Minibinder variants against a RelE family toxin from Prevotellaceae

The binder covers a largely helical surface of the target, where charged side chains flank exposed aromatic and aliphatic ones, and extends onto the neighbouring loops. The target is the RelE family toxin of a Prevotellaceae toxin-antitoxin system. The binder is a 63-residue minibinder that meets it with helices 1 and 3.

Target sequence: METEIRLLIPTEEFNDFYERLSDRVKSKYDYVMSIMATQYVVSEKFVKHLEGTDFYEMRVSISSNEYRTVIFAIDGDNFMSSKRIVLLGSFLKKDTKQYKIEINKSSQILDKWRKIYVEDK

Starting binder sequence: MSEADRQDEEFDRAQEEFERLFKELGESPEGFLLAAIIFFERNGPTRAAIVFLRRQIRRYLSQ

Modelled complex:
Amino acid sequence: METEIRLLIPTEEFNDFYERLSDRVKSKYDYVMSIMATQYVVSEKFVKHLEGTDFYEMRVSISSNEYRTVIFAIDGDNFMSSKRIVLLGSFLKKDTKQYKIEINKSSQILDKWRKIYVEDK
Amino acid sequence: MSEADRQDEEFDRAQEEFERLFKELGESPEGFLLAAIIFFERNGPTRAAIVFLRRQIRRYLSQ
Repeated sequence: METEIRLLIPTEEFNDFYERLSDRVKSKYDYVMSIMATQYVVSEKFVKHLEGTDFYEMRVSISSNEYRTVIFAIDGDNFMSSKRIVLLGSFLKKDTKQYKIEINKSSQILDKWRKIYVEDK
Repeated sequence: MSEADRQDEEFDRAQEEFERLFKELGESPEGFLLAAIIFFERNGPTRAAIVFLRRQIRRYLSQ
């Protein structure tokens, strides 16, 4: 059994998105989340920094579709060093222009989450 | 092909294999069990196989 080194904290918005996914896509999400939770070094295939922001993206590829979930590392300088990761806005990638909108949505989701759960800096 | 690409593809192959087995076996409780046994015999206890089967069992039991 693999030891978890990162806690993945879903927001309501992530859970709403996840629950609407087909079982096939949910299964792939669970697999990628298992990698994020247990592997210290995670390939850019699964997690990549969003340049110019403090966010990363979880990357889930299945059936020729590219799903993305914006994530935030709340207690480290970067994804690798963080023990807690907040799962924010999610989308099916169709166009790179979506990133600006989705990053803005995720910033709002994070602000909402902080007020509810009161995480210090 | 990178190791991360192999990880990603391994899961997709495992999922497709199980789906095919379960469909061919009739999508019944008995078919589910047999599909899981055949699947595990073919794939072994890899991360992909374990994560996939754990989810399928949880889903099946919570119907």

All structures and binding effects described here, however reasonable they look, are computed and have not been measured. Each trial makes one change to the parent, meaning the best design up to that point.

1. D8L replaces binder Asp8 on helix 1, which forms a salt bridge with target Lys28 and rests against target Lys45 and Phe46. The change is predicted to diminish binding sharply and is dropped. Leucine keeps only the contact with Phe46. In this parent, the added hydrophobic surface apparently does not repay the loss of a negative charge between the lysines.

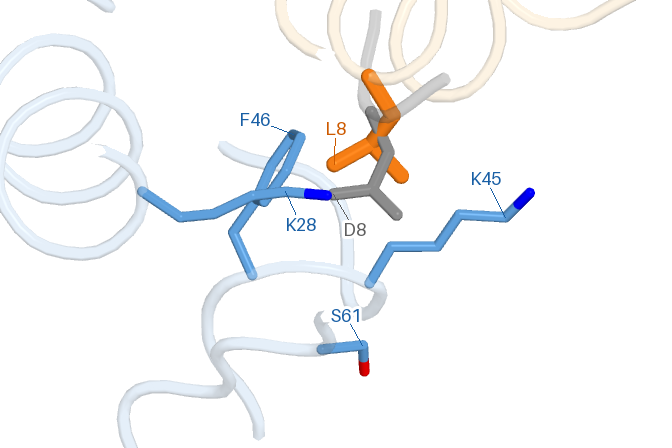
D8L is shown with the old side chain in gray, the new one in orange, and target Lys28, Lys45, Phe46 and Ser61 in blue. Here and below, any dashes link polar atoms that lie close in one sampled model; the text follows the consensus of the predictions, so the two can differ.

2. F39L alters binder Phe39, a helix 2 residue with no lasting contact with the target. It is predicted to boost binding, and the variant becomes the parent. Leucine does not engage the target either, although binder Arg47 gains a hydrogen bond to the backbone of target Ser34. The smaller side chain may let the binder's helices settle differently, but the contacts do not establish a cause.

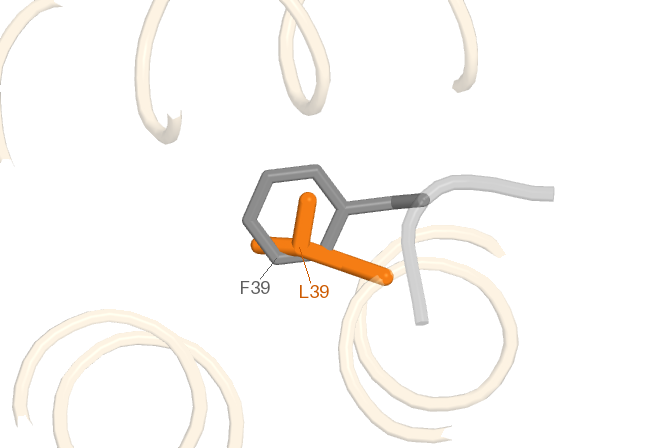
F39L is shown with no target residue near enough to be drawn.

3. E19I removes binder Glu19 on helix 1, a salt-bridge partner of target Arg24. Predicted binding is essentially unchanged, so the parent stays. Isoleucine only grazes Arg24, while binder Glu16 takes up a salt bridge with it. An acid about one helical turn away can probably stand in for the lost one.

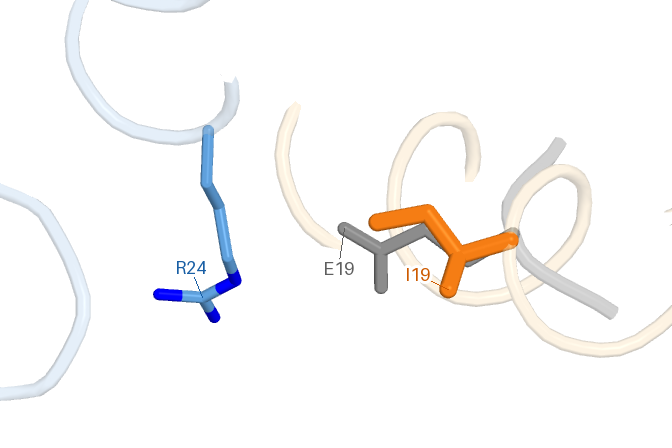
E19I is shown beside target Arg24.

4. Q7E places a charge at binder Gln7 on helix 1, which lies against target Tyr31, Ile35 and Phe46 and has a backbone hydrogen bond to Tyr31. The change is predicted to be damaging and is not kept. Glutamate preserves the backbone bond but loses the packing, probably because a carboxylate is costly to bury among largely nonpolar side chains.

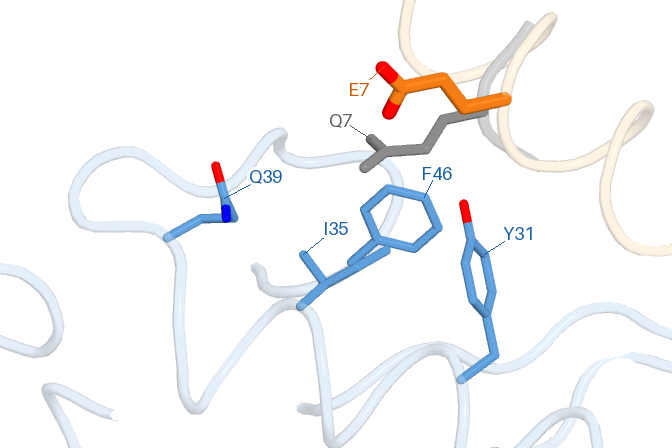
Q7E is shown with target Tyr31, Ile35, Gln39 and Phe46.

5. R55L replaces binder Arg55 on helix 3. On the target, this arginine forms salt bridges with Asp23 and Asp30, hydrogen bonds to Tyr18 and Ser27, and lies along Lys26, Ser27 and Asp30. Leucine is predicted to diminish binding, and the parent is retained. The new side chain touches only Asp30. Binder Arg59 picks up a salt bridge to that acid, but this seems insufficient to replace the lost polar network.

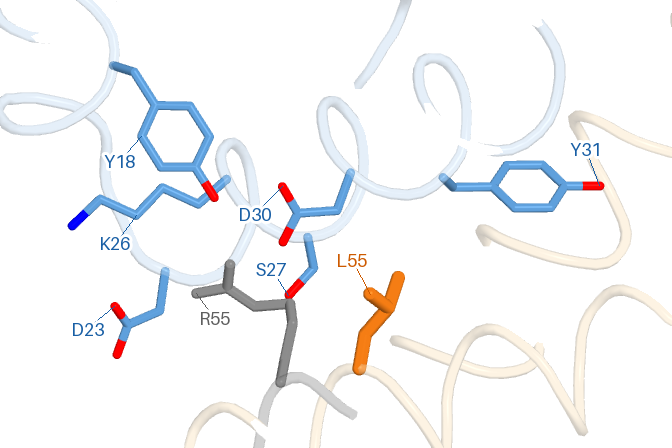
R55L is shown with target Tyr18, Asp23, Lys26, Ser27, Asp30 and Tyr31.

6. R47P changes binder Arg47, early in helix 3, which pairs with target Glu2, hydrogen bonds to target Ser34 and Thr38, and leans on target Tyr31, Ser34 and Ile35. Proline is predicted to be tolerated, though with no gain, and is not adopted. It merely brushes Tyr31. The contacts do not explain why so much can be given up, although proline often fits the first turn of a helix.

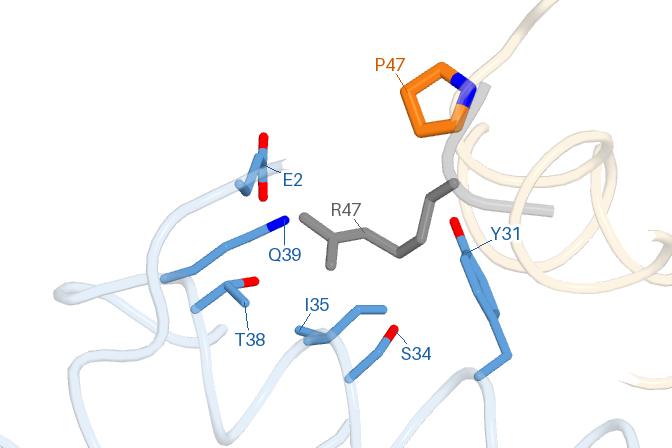
R47P is shown with target Glu2, Tyr31, Ser34, Ile35, Thr38 and Gln39.

7. A48L enlarges binder Ala48 on helix 3, which makes only glancing contact with target Tyr31. This change is predicted to be highly damaging and is discarded. Leucine gains no firmer hold on the tyrosine, and binder Arg47 loses its bond to the backbone of target Ser34. The site may lack room for a larger side chain, though the contacts alone do not account for so large an effect.

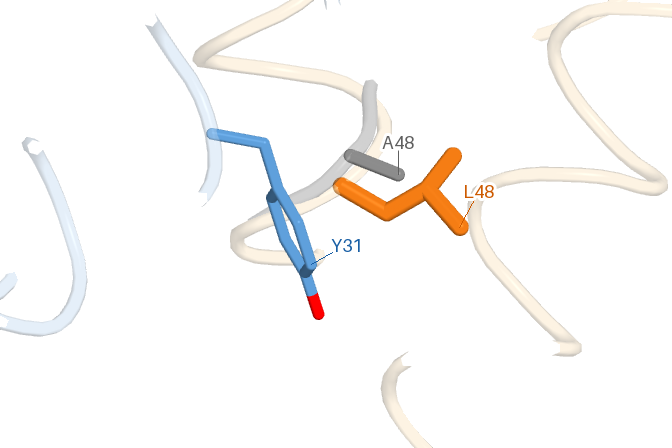
A48L is shown beside target Tyr31.

8. Q7H puts histidine in place of binder Gln7, whose side chain sits against target Tyr31, Ile35 and Phe46. It is predicted to diminish binding, so the parent stands. The backbone hydrogen bond to Tyr31 survives, but the packing is lost, as it is with glutamate. A rigid, polar ring probably follows this surface less well than a flexible chain.

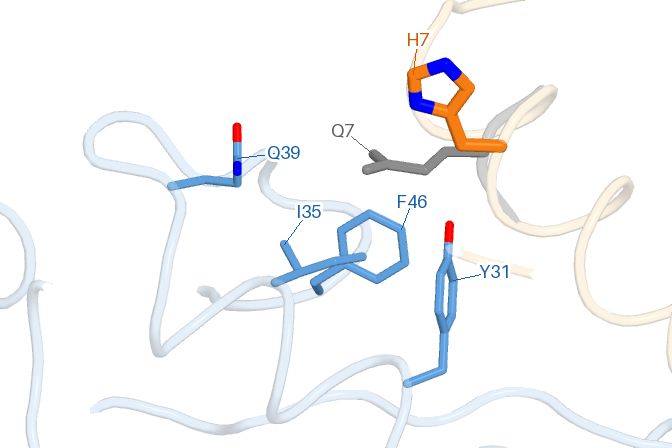
Q7H is shown with target Tyr31, Ile35, Gln39 and Phe46.

9. E10F substitutes an aromatic ring for binder Glu10 on helix 1, which has no persistent target contact in this parent. The change is predicted to be damaging and is set aside. Phenylalanine finds no stable partner, and hydrogen bonds from binder Gln15 to the backbone of target Arg24 and from binder Arg47 to target Ser34 disappear. The effect may be indirect, and its cause is unclear.

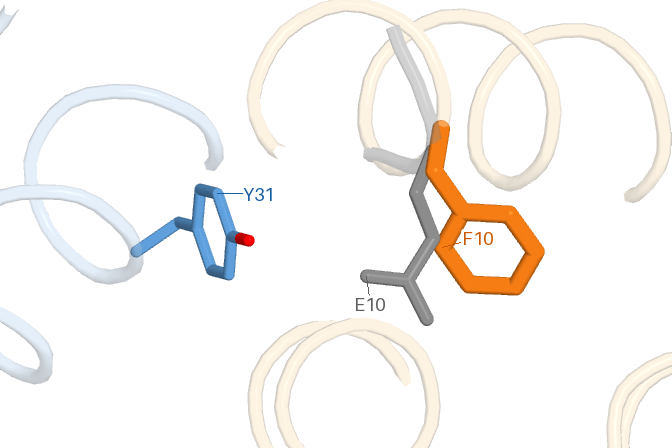
E10F is shown beside target Tyr31.

10. Q7M exchanges binder Gln7, which contacts target Tyr31, Ile35 and Phe46, for methionine. The change is predicted to boost binding strongly and is carried forward. Methionine keeps the backbone bond to Tyr31 and presses against Ile35, while Phe46 gains contact with binder Ala4 and loses it with binder Asp8. A flexible, nonpolar chain plausibly suits this patch better than glutamine, glutamate or histidine because it has no strongly polar group to strip of water.

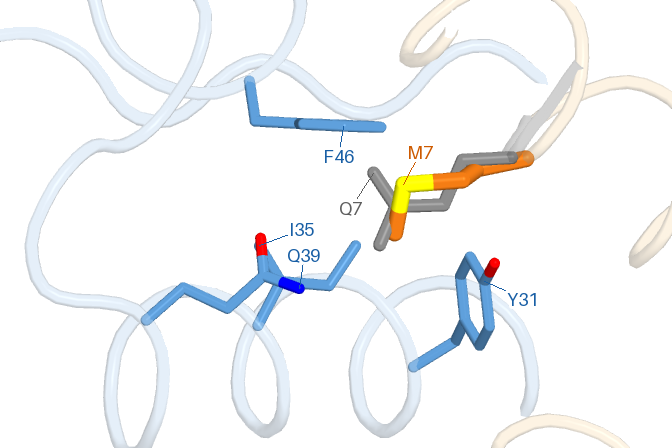
Q7M is shown with target Tyr31, Ile35, Gln39 and Phe46.

11. F11G removes the side chain of binder Phe11 on helix 1, which covers target Ser27, Lys28 and Tyr31. Glycine is predicted to diminish binding severely, and the parent is kept. Only a faint contact with Tyr31 remains at this position. Losing the ring probably leaves a gap in the middle of the interface, and glycine may also loosen the helix.

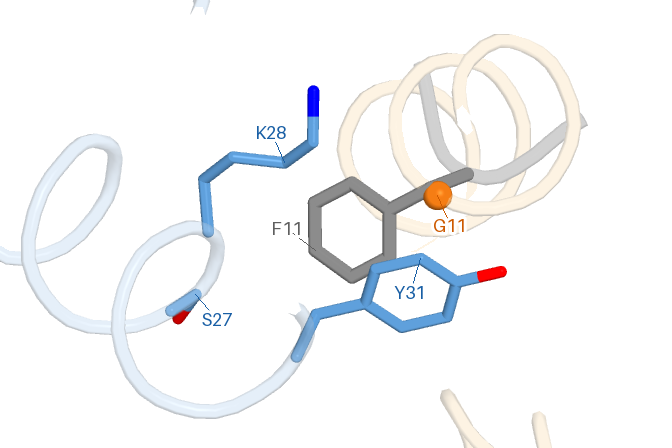
F11G is shown with target Ser27, Lys28 and Tyr31.

12. A48L is now made in the parent carrying Met7, where binder Ala48 still just reaches target Tyr31. It is again predicted to be highly damaging and is rejected. Leucine remains in marginal contact with the tyrosine, and binder Gln15 loses a hydrogen bond to target Arg24. The same result in two parents suggests that the position itself has little room for bulk.

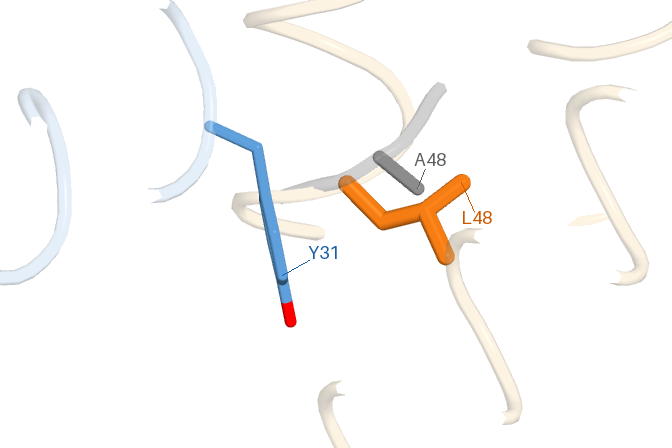
A48L is shown with target Tyr31.

13. D8L is made in the current parent, where binder Asp8 forms salt bridges with target Lys28 and Lys45 and lies against the latter. Here the change is predicted to be advantageous, and the variant becomes the parent. Leucine rests on target Phe46, and binder Met7, Glu10 and Ala48 close in on target Tyr31, although binder Asp12 loses its bridge to Lys28. The reversal from trial 1 may arise because binder Leu8 and Met7 form a continuous hydrophobic surface. The two parents also differ by F39L, so the role of Met7 is not isolated.

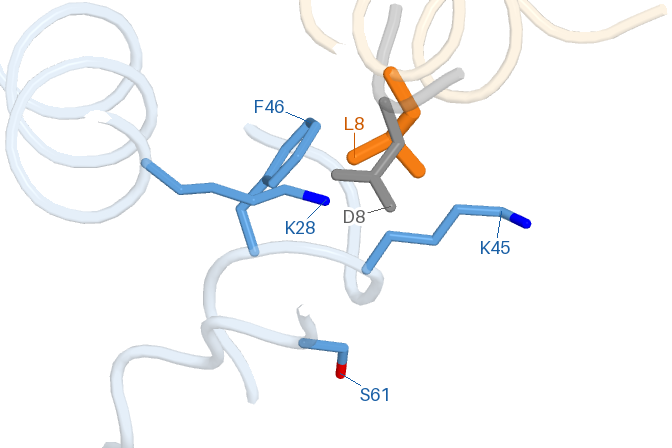
D8L is shown with target Lys28, Lys45, Phe46 and Ser61.

14. G31S adds a small polar side chain at binder Gly31 on helix 2, which makes no regular contact with the target. The change is predicted to be neutral, leaving the parent in place. Serine also stays clear of the target. Binder Arg55 loses its polar links to target Tyr18, Ser27 and Asp30, while binder Arg58 gains a salt bridge to Asp30, which may partly compensate.

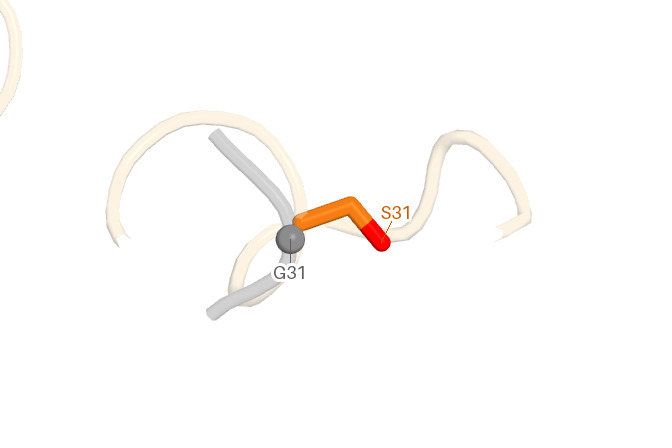
G31S is shown with no target residue close enough to appear.

15. R55E reverses the charge of binder Arg55, which bridges target Asp23 and Asp30 and hydrogen bonds to target Tyr18 and Ser27. It is predicted to diminish binding greatly and is not retained. Glutamate loses these bonds and lies against Asp30. Repulsion between the acids probably adds to the cost of removing the arginine.

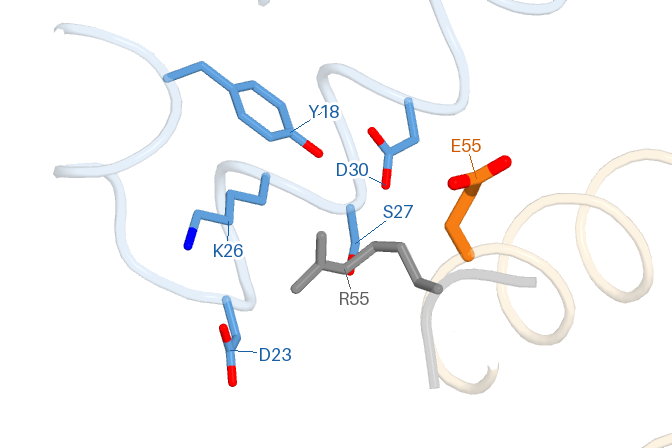
R55E is shown with target Tyr18, Asp23, Lys26, Ser27 and Asp30.

16. R55Y places tyrosine at binder Arg55, the partner of target Tyr18, Asp23, Lys26, Ser27 and Asp30. The change is predicted to be severely damaging, and the parent remains. Tyrosine hydrogen bonds to Asp23 and lies across Asp23, Lys26 and Ser27, but forms no salt bridge. Taken with leucine and glutamate, this suggests that size and hydrogen bonding cannot replace a positive charge here.

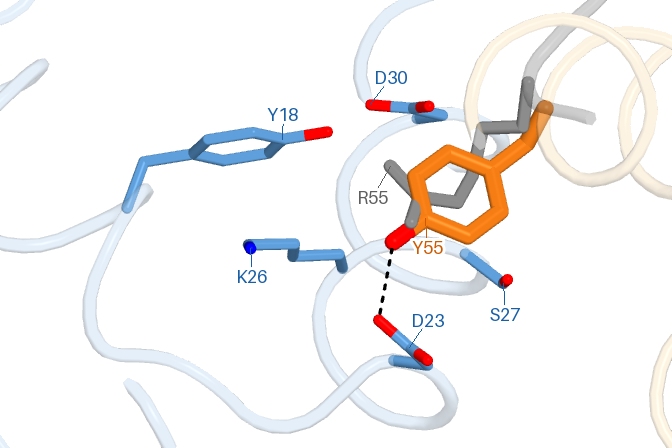
R55Y is shown with target Tyr18, Asp23, Lys26, Ser27 and Asp30.

The best design overall is Q7M+D8L+F39L, from trial 13. It is predicted to bind far better than the starting design, and its interface is modelled with confidence.

Final binder sequence: MSEADRMLEEFDRAQEEFERLFKELGESPEGFLLAAIILFERNGPTRAAIVFLRRQIRRYLSQ

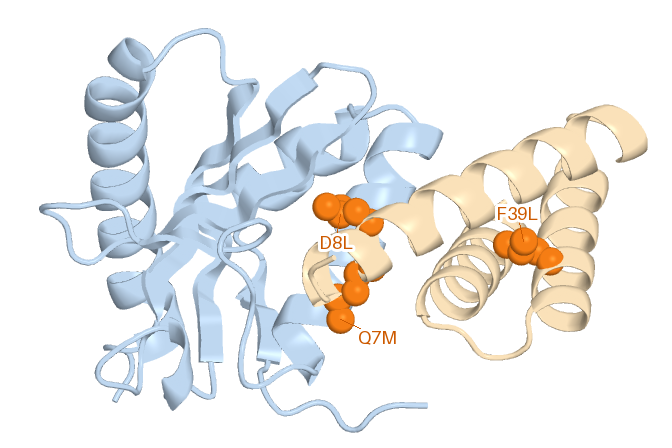
The final complex is shown with the target in pale blue, the binder in pale orange, and the side chains that differ from the start as orange spheres.

The predictions favor a binder that covers target Tyr31, Ile35 and Phe46 with nonpolar side chains from helix 1. Binder position 7 does best with flexible methionine, and position 11 with its phenylalanine retained. Leucine at position 8 is favored once Met7 and Leu39 are present, whereas the starting design strongly prefers aspartate. On helix 3, the predictions favor arginine at position 55, spanning target Asp23 and Asp30, and a small alanine at position 48. Away from the interface, leucine is preferred to phenylalanine at binder position 39.

Binder Glu19, Gly31 and Arg47 each tolerate the one replacement tried, so even an extensively connected residue need not be essential. The changes to avoid, on these predictions, are glutamate or histidine at binder position 7, phenylalanine at 10, glycine at 11, a bulky leucine at 48, and loss of the positive charge at 55.